Fitting a nanobody to a helical face of an A/B barrel protein

A helical surface that mixes nonpolar and charged side chains poses a chemical problem: a binder must cover the greasy parts without stranding the polar ones away from water. The target here, a stress-response A/B barrel domain-containing protein from unclassified Candidatus Epulonipiscium, offers such a surface to a nanobody. All structures and binding outcomes below come from computation, and none is a measurement.

Target sequence: MIKHIVFVKVKEESKSRLEEFKNLLLSMKENISQIRHLEVGINIKSGAVYFDIAAEICFDSLEDLDIYLKHPFHAVDVMNFIKEVNTSIAVVDYEI

Starting nanobody: QVQLVESGGGLVQAGGSLRLSCAASGSIVSDNAMGWYRQAPGKQRELVAVIYNGEYIRYADSVEGRSTISSDNAKNTVYLQLSSLKPEDTAVYYCNALVWTGGGYLDFGDYWGQGTQVTVSS

This is the structural model for those sequences.
Amino acid sequence: MIKHIVFVKVKEESKSRLEEFKNLLLSMKENISQIRHLEVGINIKSGAVYFDIAAEICFDSLEDLDIYLKHPFHAVDVMNFIKEVNTSIAVVDYEI
Amino acid sequence: QVQLVESGGGLVQAGGSLRLSCAASGSIVSDNAMGWYRQAPGKQRELVAVIYNGEYIRYADSVEGRSTISSDNAKNTVYLQLSSLKPEDTAVYYCNALVWTGGGYLDFGDYWGQGTQVTVSS
């Protein structure tokens, strides 16, 4: 199994949209069949050291991760939102 | 490089049907999201349908129930079946592929064909 973890820091003016962002990310589960597990959380703390929102996503294989990354719901709907609001993104992929 | 060639457009009476085809280069249809867009005179280009991995299909509200998108990976071809056509469906129809450009984190580019004219007479 592959775990895909993404942290996003957003612009100050976009902090009010974090619940909208969380709901968009959660909706990936019903749109992308390769997602085995999805958890999304808004950071309870803020400040320069903190990212604002995190997603933890599980896949059966690297092939399923690749299908997810290229899926139009992720590549267009989710990524357009990210491009609009983000100042920083960090990604970790690992095998479990 | 990505090449997309549309065919199947033409003149049809209202209530009629057309099947549009988009022949793609390489293995693009199996690996990427493919779509159909249309542009009527004086309007913005709008989504008609998207297909990905043979499983994910999305239609614009304006054509839902009157169109079917499908793909044939062996022929590297995407189809759009239009039925119950109305004069409002008159537009140039474009095939689209969404391909990762490699320019940054998941940076995708849109590739377009030349378009095929669909004209629906009343």

Residues are numbered sequentially along each chain, without an antibody numbering scheme. Initially, the nanobody's CDR2 loop surrounds target Pro72, while CDR3 reaches target Ala75 and Met79. Each design applies several edits to the incumbent, the best nanobody so far.

Design 1. The Y52H+R58S+L98Y variant is predicted to bind far worse than the incumbent. In CDR2, Tyr52 had hydrogen-bonded to the backbone of target Ile67 and lain against Lys70, His71 and Pro72, while Arg58 formed a salt bridge with target Asp77. Histidine is smaller and serine uncharged, and tyrosine may crowd target Ala75 from CDR3. No reliable pose emerges, so these explanations are inferences.

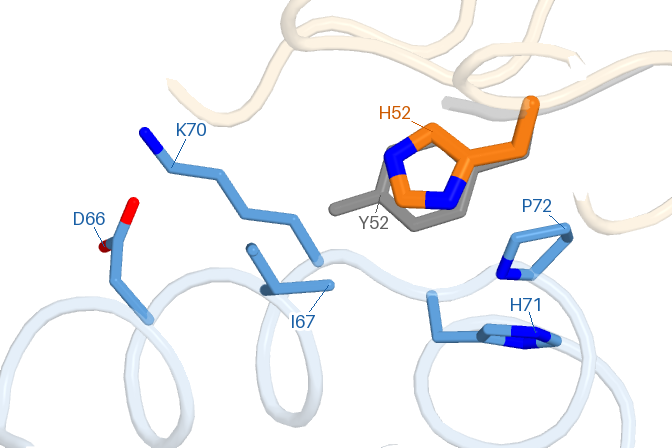
Y52H overlaid on the earlier pose near target Ile67, Lys70 and Pro72, with the old side chain gray, the new one orange and target residues blue. The close-ups each come from a single predicted structure, whose polar contacts are dashed; the description keeps to bonds found in a majority of the models.

Design 2. The Y52I+Y56E+Y105K variant's modelled grip on the target is looser than before. Three aromatic rings go, and charges appear where CDR2 Tyr56 covered target His71 and Pro72 and CDR3 Tyr105 covered target Met79 and Val91. Burying charge there would be costly, although the new placement is too uncertain to confirm this.

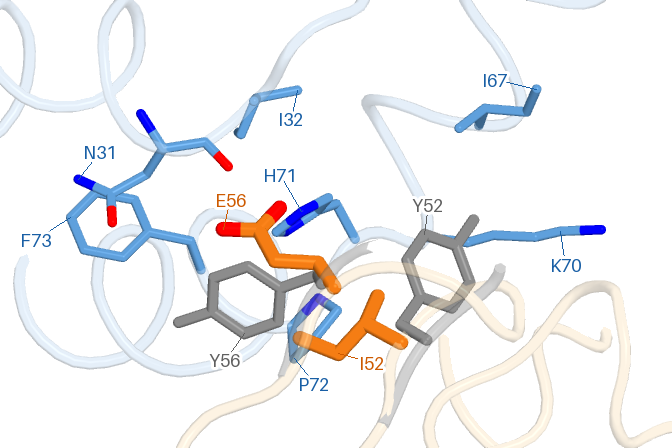
Y52I and Y56E overlaid on the earlier pose near target Ile67, His71 and Pro72.

Design 3. The sequence containing Y52N+N53L+L98I is expected to bind much more loosely, and has no dependable pose. Binder Asn53 only grazed target Gln34 and Ile67, and isoleucine keeps position 98 nonpolar. The likeliest loss is therefore the broad ring of Tyr52, which asparagine cannot imitate.

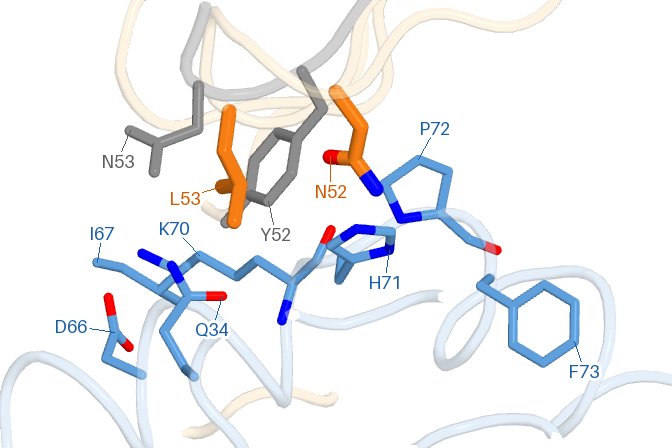
Y52N and N53L overlaid on the earlier pose near target Gln34, Ile67 and Pro72.

Design 4. For Y52R+N53L+Y56M, predicted affinity is severely compromised. Flexible chains replace both CDR2 tyrosines around target Pro72, and the complex is no longer well defined. Proline stacks favorably against aromatic faces, which neither arginine nor methionine supplies.

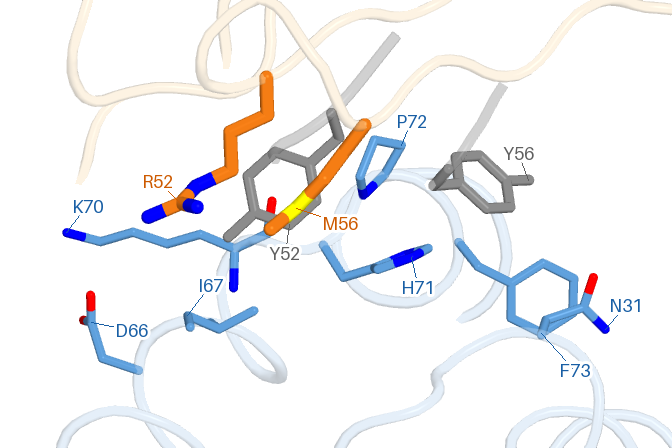
Y52R and Y56M beside target Lys70, His71 and Pro72.

Design 5. I57T+T101R+D107E strongly favors binding in the model, and this design becomes the incumbent. The edited residues explain little: Thr57 in CDR2 brushes target Pro72, while Arg101 and Glu107 in CDR3, like their predecessors, make no lasting contact. Elsewhere, the backbone of binder Asp31 hydrogen-bonds to target Lys70, Val50 reaches target Val76, and Tyr56 hydrogen-bonds to target Gln34. Binder Tyr52 loses its hydrogen bond and its contact with target His71, and Ala33 leaves target Pro72. The benefit may be an indirect reseating of the loops, attributable to no single edit.

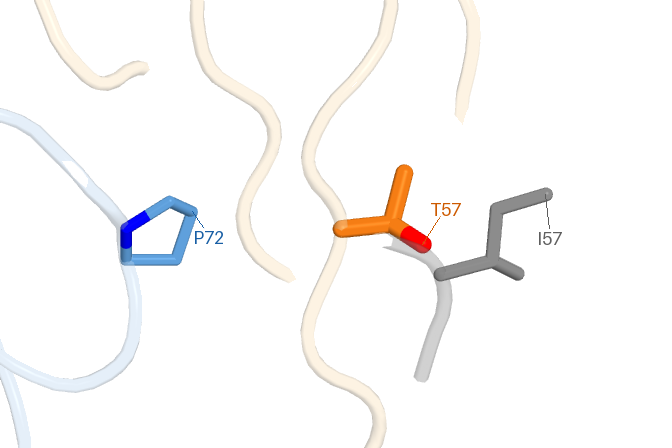
I57T beside target Pro72.

Design 6. According to the prediction, A33L+Y52W+Y56M+L98M greatly decreases binding. Leu33 in CDR1 now touches target Pro72, but Trp52 does not, and Met56 gives up the tyrosine's hydrogen bond to target Gln34 and its contact with Ile67. Binder Met98 still meets target Ala75. A new salt bridge from binder Asp110 to target Lys83 evidently cannot compensate.

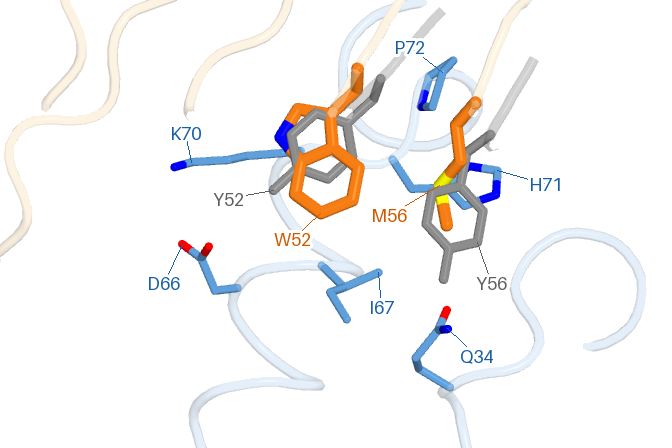
Y56M and Y52W near target Gln34, Ile67 and Pro72.

Design 7. Set against the incumbent, Y52L+T57I+W100F is predicted to bind far worse. The nanobody shifts, with Leu52 leaving target Ile67 and Lys70 for Pro72 and Val76, and Ile57 out of contact. In CDR3, Phe100 touches target Leu69 and Lys70 as the tryptophan did. Binder Tyr37 gains hydrogen bonds to target Asn80 and Lys83, but those from Asp31 and Tyr56 disappear, suggesting that the original seating matters more.

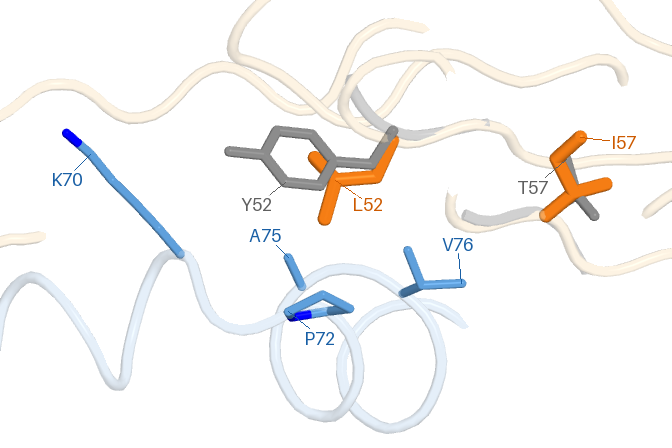
Y52L and T57I near target Lys70, Pro72 and Val76, with the old binder overlaid on the new pose.

Design 8. With A33F+R58L+L106I+F108L, the computed grip is much looser, and no credible pose is found. Binder Leu58 cannot pair with target Asp77, and Phe33 puts a ring where alanine sat close to target Lys70 and Ala75. The CDR3 edits are milder, reshaping nonpolar side chains that met target Ile89 and Lys70.

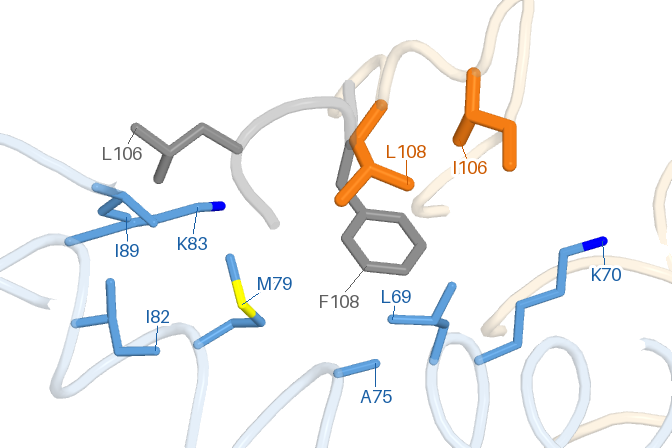
L106I and F108L overlaid on the earlier pose near target Lys70, Met79 and Ile89.

Design 9. The sequence containing Y52L+R58K+Y105P is predicted to bind far more loosely, with its placement unresolved. In the incumbent, Tyr105 hydrogen-bonds to target His4 and nestles among Val6, His74, Met79, Ile89 and Val91. Proline lacks that reach and constrains the loop. Lysine keeps the charge at binder position 58, but with both tyrosines gone its adequacy cannot be judged.

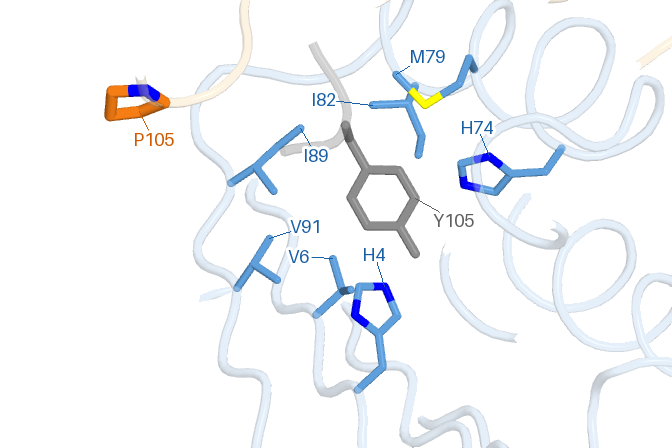
Y105P overlaid on the earlier pose near target His4, Met79, Ile89 and Val91.

Design 10. For A33W+L98F+Y105E+L106A, expected affinity falls sharply, and the pose is indeterminate. Binder Glu105 brings charge to the largely nonpolar patch that tyrosine occupied, Ala106 shortens the side chain on target Ile89, and Trp33 may be too bulky. Any effect of Phe98 near target Ala75 is masked.

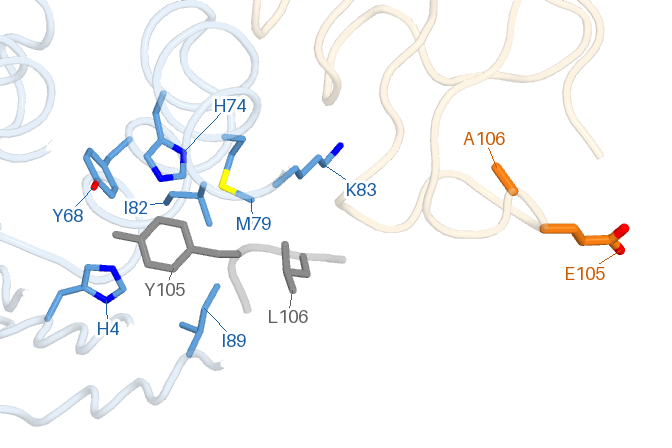
Y105E and L106A overlaid on the earlier pose near target His4, Met79 and Ile89.

Design 11. N53S+L98F+F108Q+G109Y favors predicted binding, and this design becomes the incumbent. Binder Phe98 spans target Ala75 and Val76, where leucine reached only Ala75. Whereas Phe108 lay on target Lys70, Gln108 rests on Ala75 and Met79, hydrogen-bonds to the Ala75 backbone, and uses its own backbone to bond with Lys83. Binder Trp100 extends onto target His74 and Met79, and Asp110 pairs with target Lys83, while Tyr105 now lies on target Leu69. Ser53 and Tyr109 make no persistent contact. Closer CDR3 packing plausibly explains the gain, though the edits share the credit.

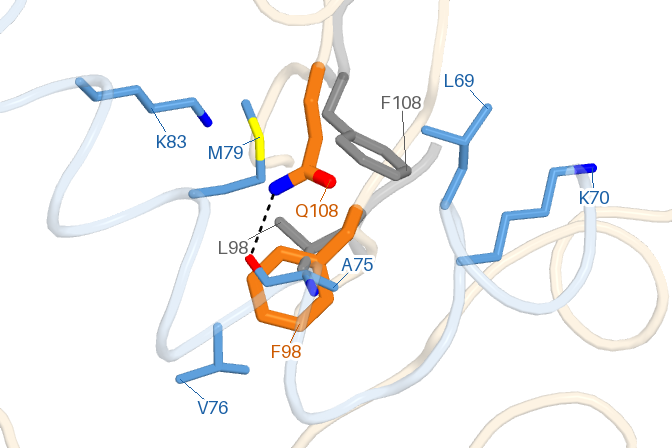
F108Q and L98F near target Ala75, Val76, Met79 and Lys83.

Design 12. In the model, V50P+Y56W+F98L+Y105D greatly decreases binding and leaves no trustworthy pose. Proline may distort the strand from which binder Val50 touches target Pro72 and Val76, and Trp56 lacks the tyrosine hydroxyl that could bond to target Gln34. In CDR3, position 98 loses its ring, and Asp105 places charge where tyrosine met target Leu69.

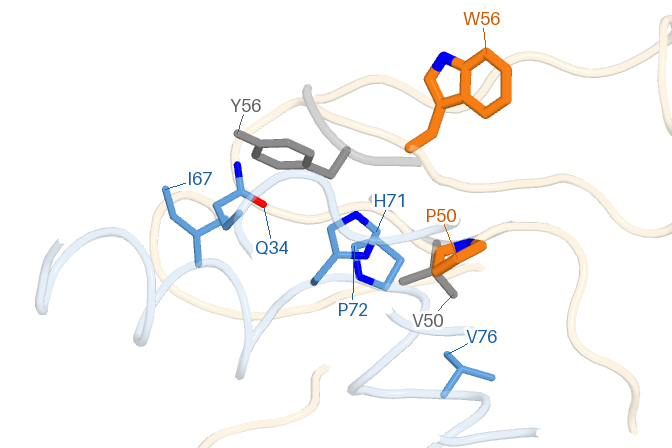
Y56W and V50P overlaid on the earlier pose near target Gln34, Pro72 and Val76.

Design 13. The T57V+R58L+Q108R variant is judged a far worse binder by the computation. Binder Leu58 touches target Pro72 but forfeits the Asp77 salt bridge and the Phe73 contact. Arg108 keeps the glutamine's hydrogen bonds and adds one to target Asn80, yet sets its positive charge beside Lys83. Val57 grazes the target much as threonine did. Lost attraction and added repulsion probably outweigh the extra bond.

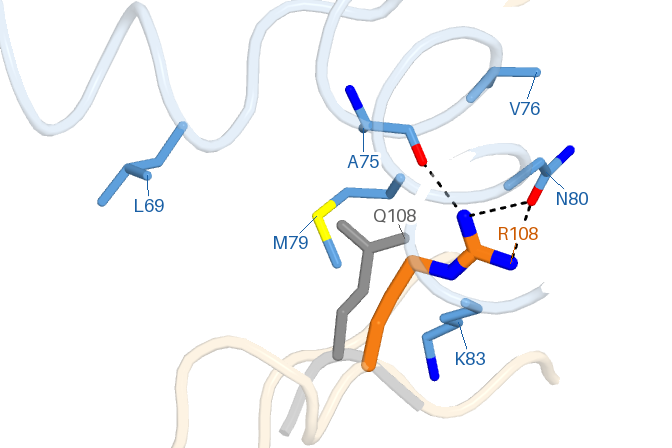
Q108R near target Ala75, Asn80 and Lys83.

Design 14. The R101T+L106A+Q108F variant's predicted grip is about the same as before, so the incumbent stays. Binder Phe108 trades hydrogen bonds for packing on target Met79 and Lys83. Phe98 moves from target Val76 to Met79, while framework Leu47 covers Val76. Ala106 only skims target Ile89, and position 101 stays out of contact. Neither Gln108 nor Leu106 appears indispensable, though gains and losses may cancel.

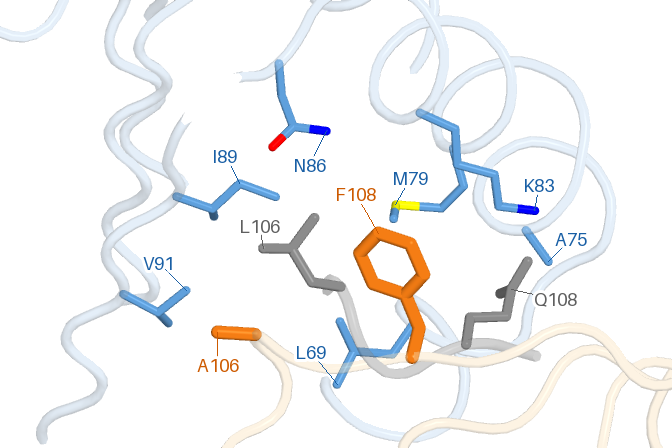
Q108F and L106A near target Met79, Lys83 and Ile89.

Design 15. The sequence containing T57I+F98L+Q108F is expected to bind much more loosely. Binder Leu98 reaches only target Ala75, and Phe108 returns to target Lys70 and Ala75. Binder Trp100 loses target His74 and Met79, and the Asp110 salt bridge breaks. Since design 14 tolerates Phe108, suspicion falls on F98L, on T57I despite its slight contact, or on the combination.

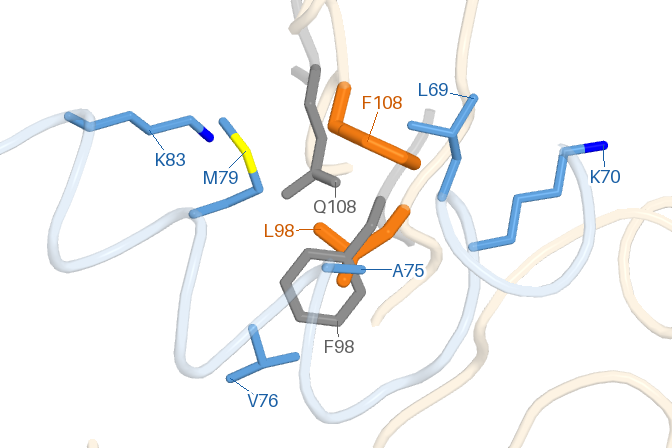
Q108F and F98L near target Lys70, Ala75 and Val76.

Design 16. For T57I+F98L+W100F, computed affinity is reduced. Binder Leu98 again misses target Val76. Phe100 retains target Leu69 and Lys70 but loses His74, Met79 and the hydrogen bond to the Leu69 backbone, consistent with a smaller ring lacking an NH donor. Binder Tyr105 gains a hydrogen bond to target His74, while Gln108 loses its bond to target Lys83.

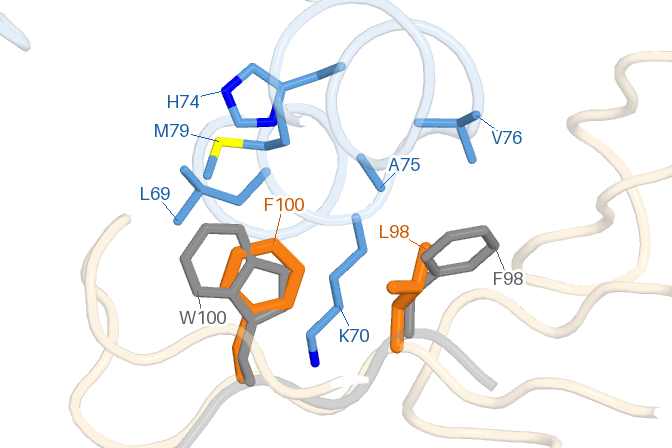
W100F and F98L near target Leu69, His74, Val76 and Met79.

Design 17. A33W+W100E+Y105L+L106Y strongly disfavors predicted binding, and no convincing pose remains. Binder Glu100 substitutes a charge for the indole that covered target Leu69 and Met79, and Trp33 again enlarges a small residue. The effects of Leu105 and Tyr106, at positions that met target Leu69 and Ile89, cannot be separated.

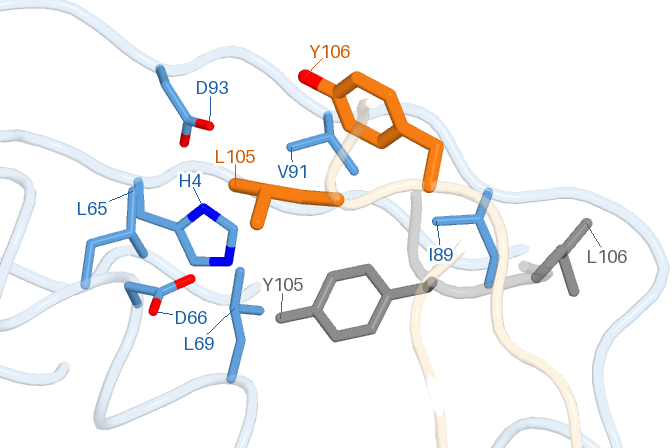
L106Y and Y105L overlaid on the earlier pose near target Leu69, Ile89 and Val91.

The best design overall is design 11, which carries N53S+I57T+L98F+T101R+D107E+F108Q+G109Y. It has a confidently modelled interface and is predicted to bind far better than the start.

Final nanobody: QVQLVESGGGLVQAGGSLRLSCAASGSIVSDNAMGWYRQAPGKQRELVAVIYSGEYTRYADSVEGRSTISSDNAKNTVYLQLSSLKPEDTAVYYCNAFVWRGGGYLEQYDYWGQGTQVTVSS

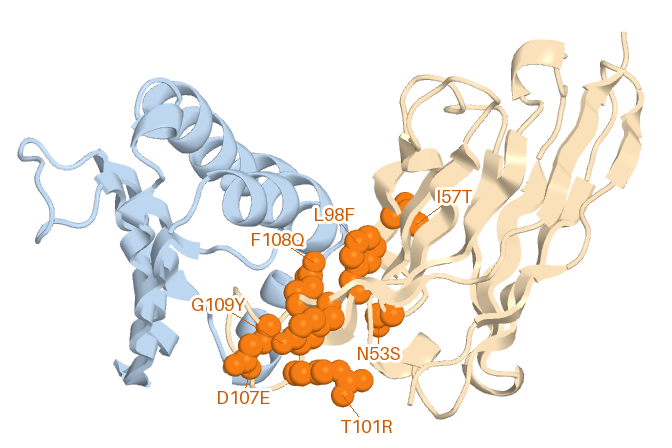
The final complex, with the target pale blue, the binder pale orange and side chains that differ from the start as orange spheres.

The predictions favor aromatic cover over the target's helical face, with polar partners around it. In CDR2, Tyr52 and Tyr56 enclose target Ile67 and Pro72, Val50 meets target Val76, and Arg58 answers target Asp77. In CDR3, Phe98 covers target Ala75 and Val76, and Trp100 supplies a broad ring and a hydrogen bond along target Leu69 to Met79. Binder Asp110 pairs with target Lys83, and position 108 accepts glutamine or, in one combination, phenylalanine. Thr57 seems worth keeping, although its contacts do not show why.

The predictions discourage replacing the CDR2 tyrosines or Arg58, enlarging Ala33, putting charge at binder positions 100 or 105, and bringing positive charge near target Lys83. Because every design combines edits, these preferences are inferred from recurring patterns and are not established for any single position.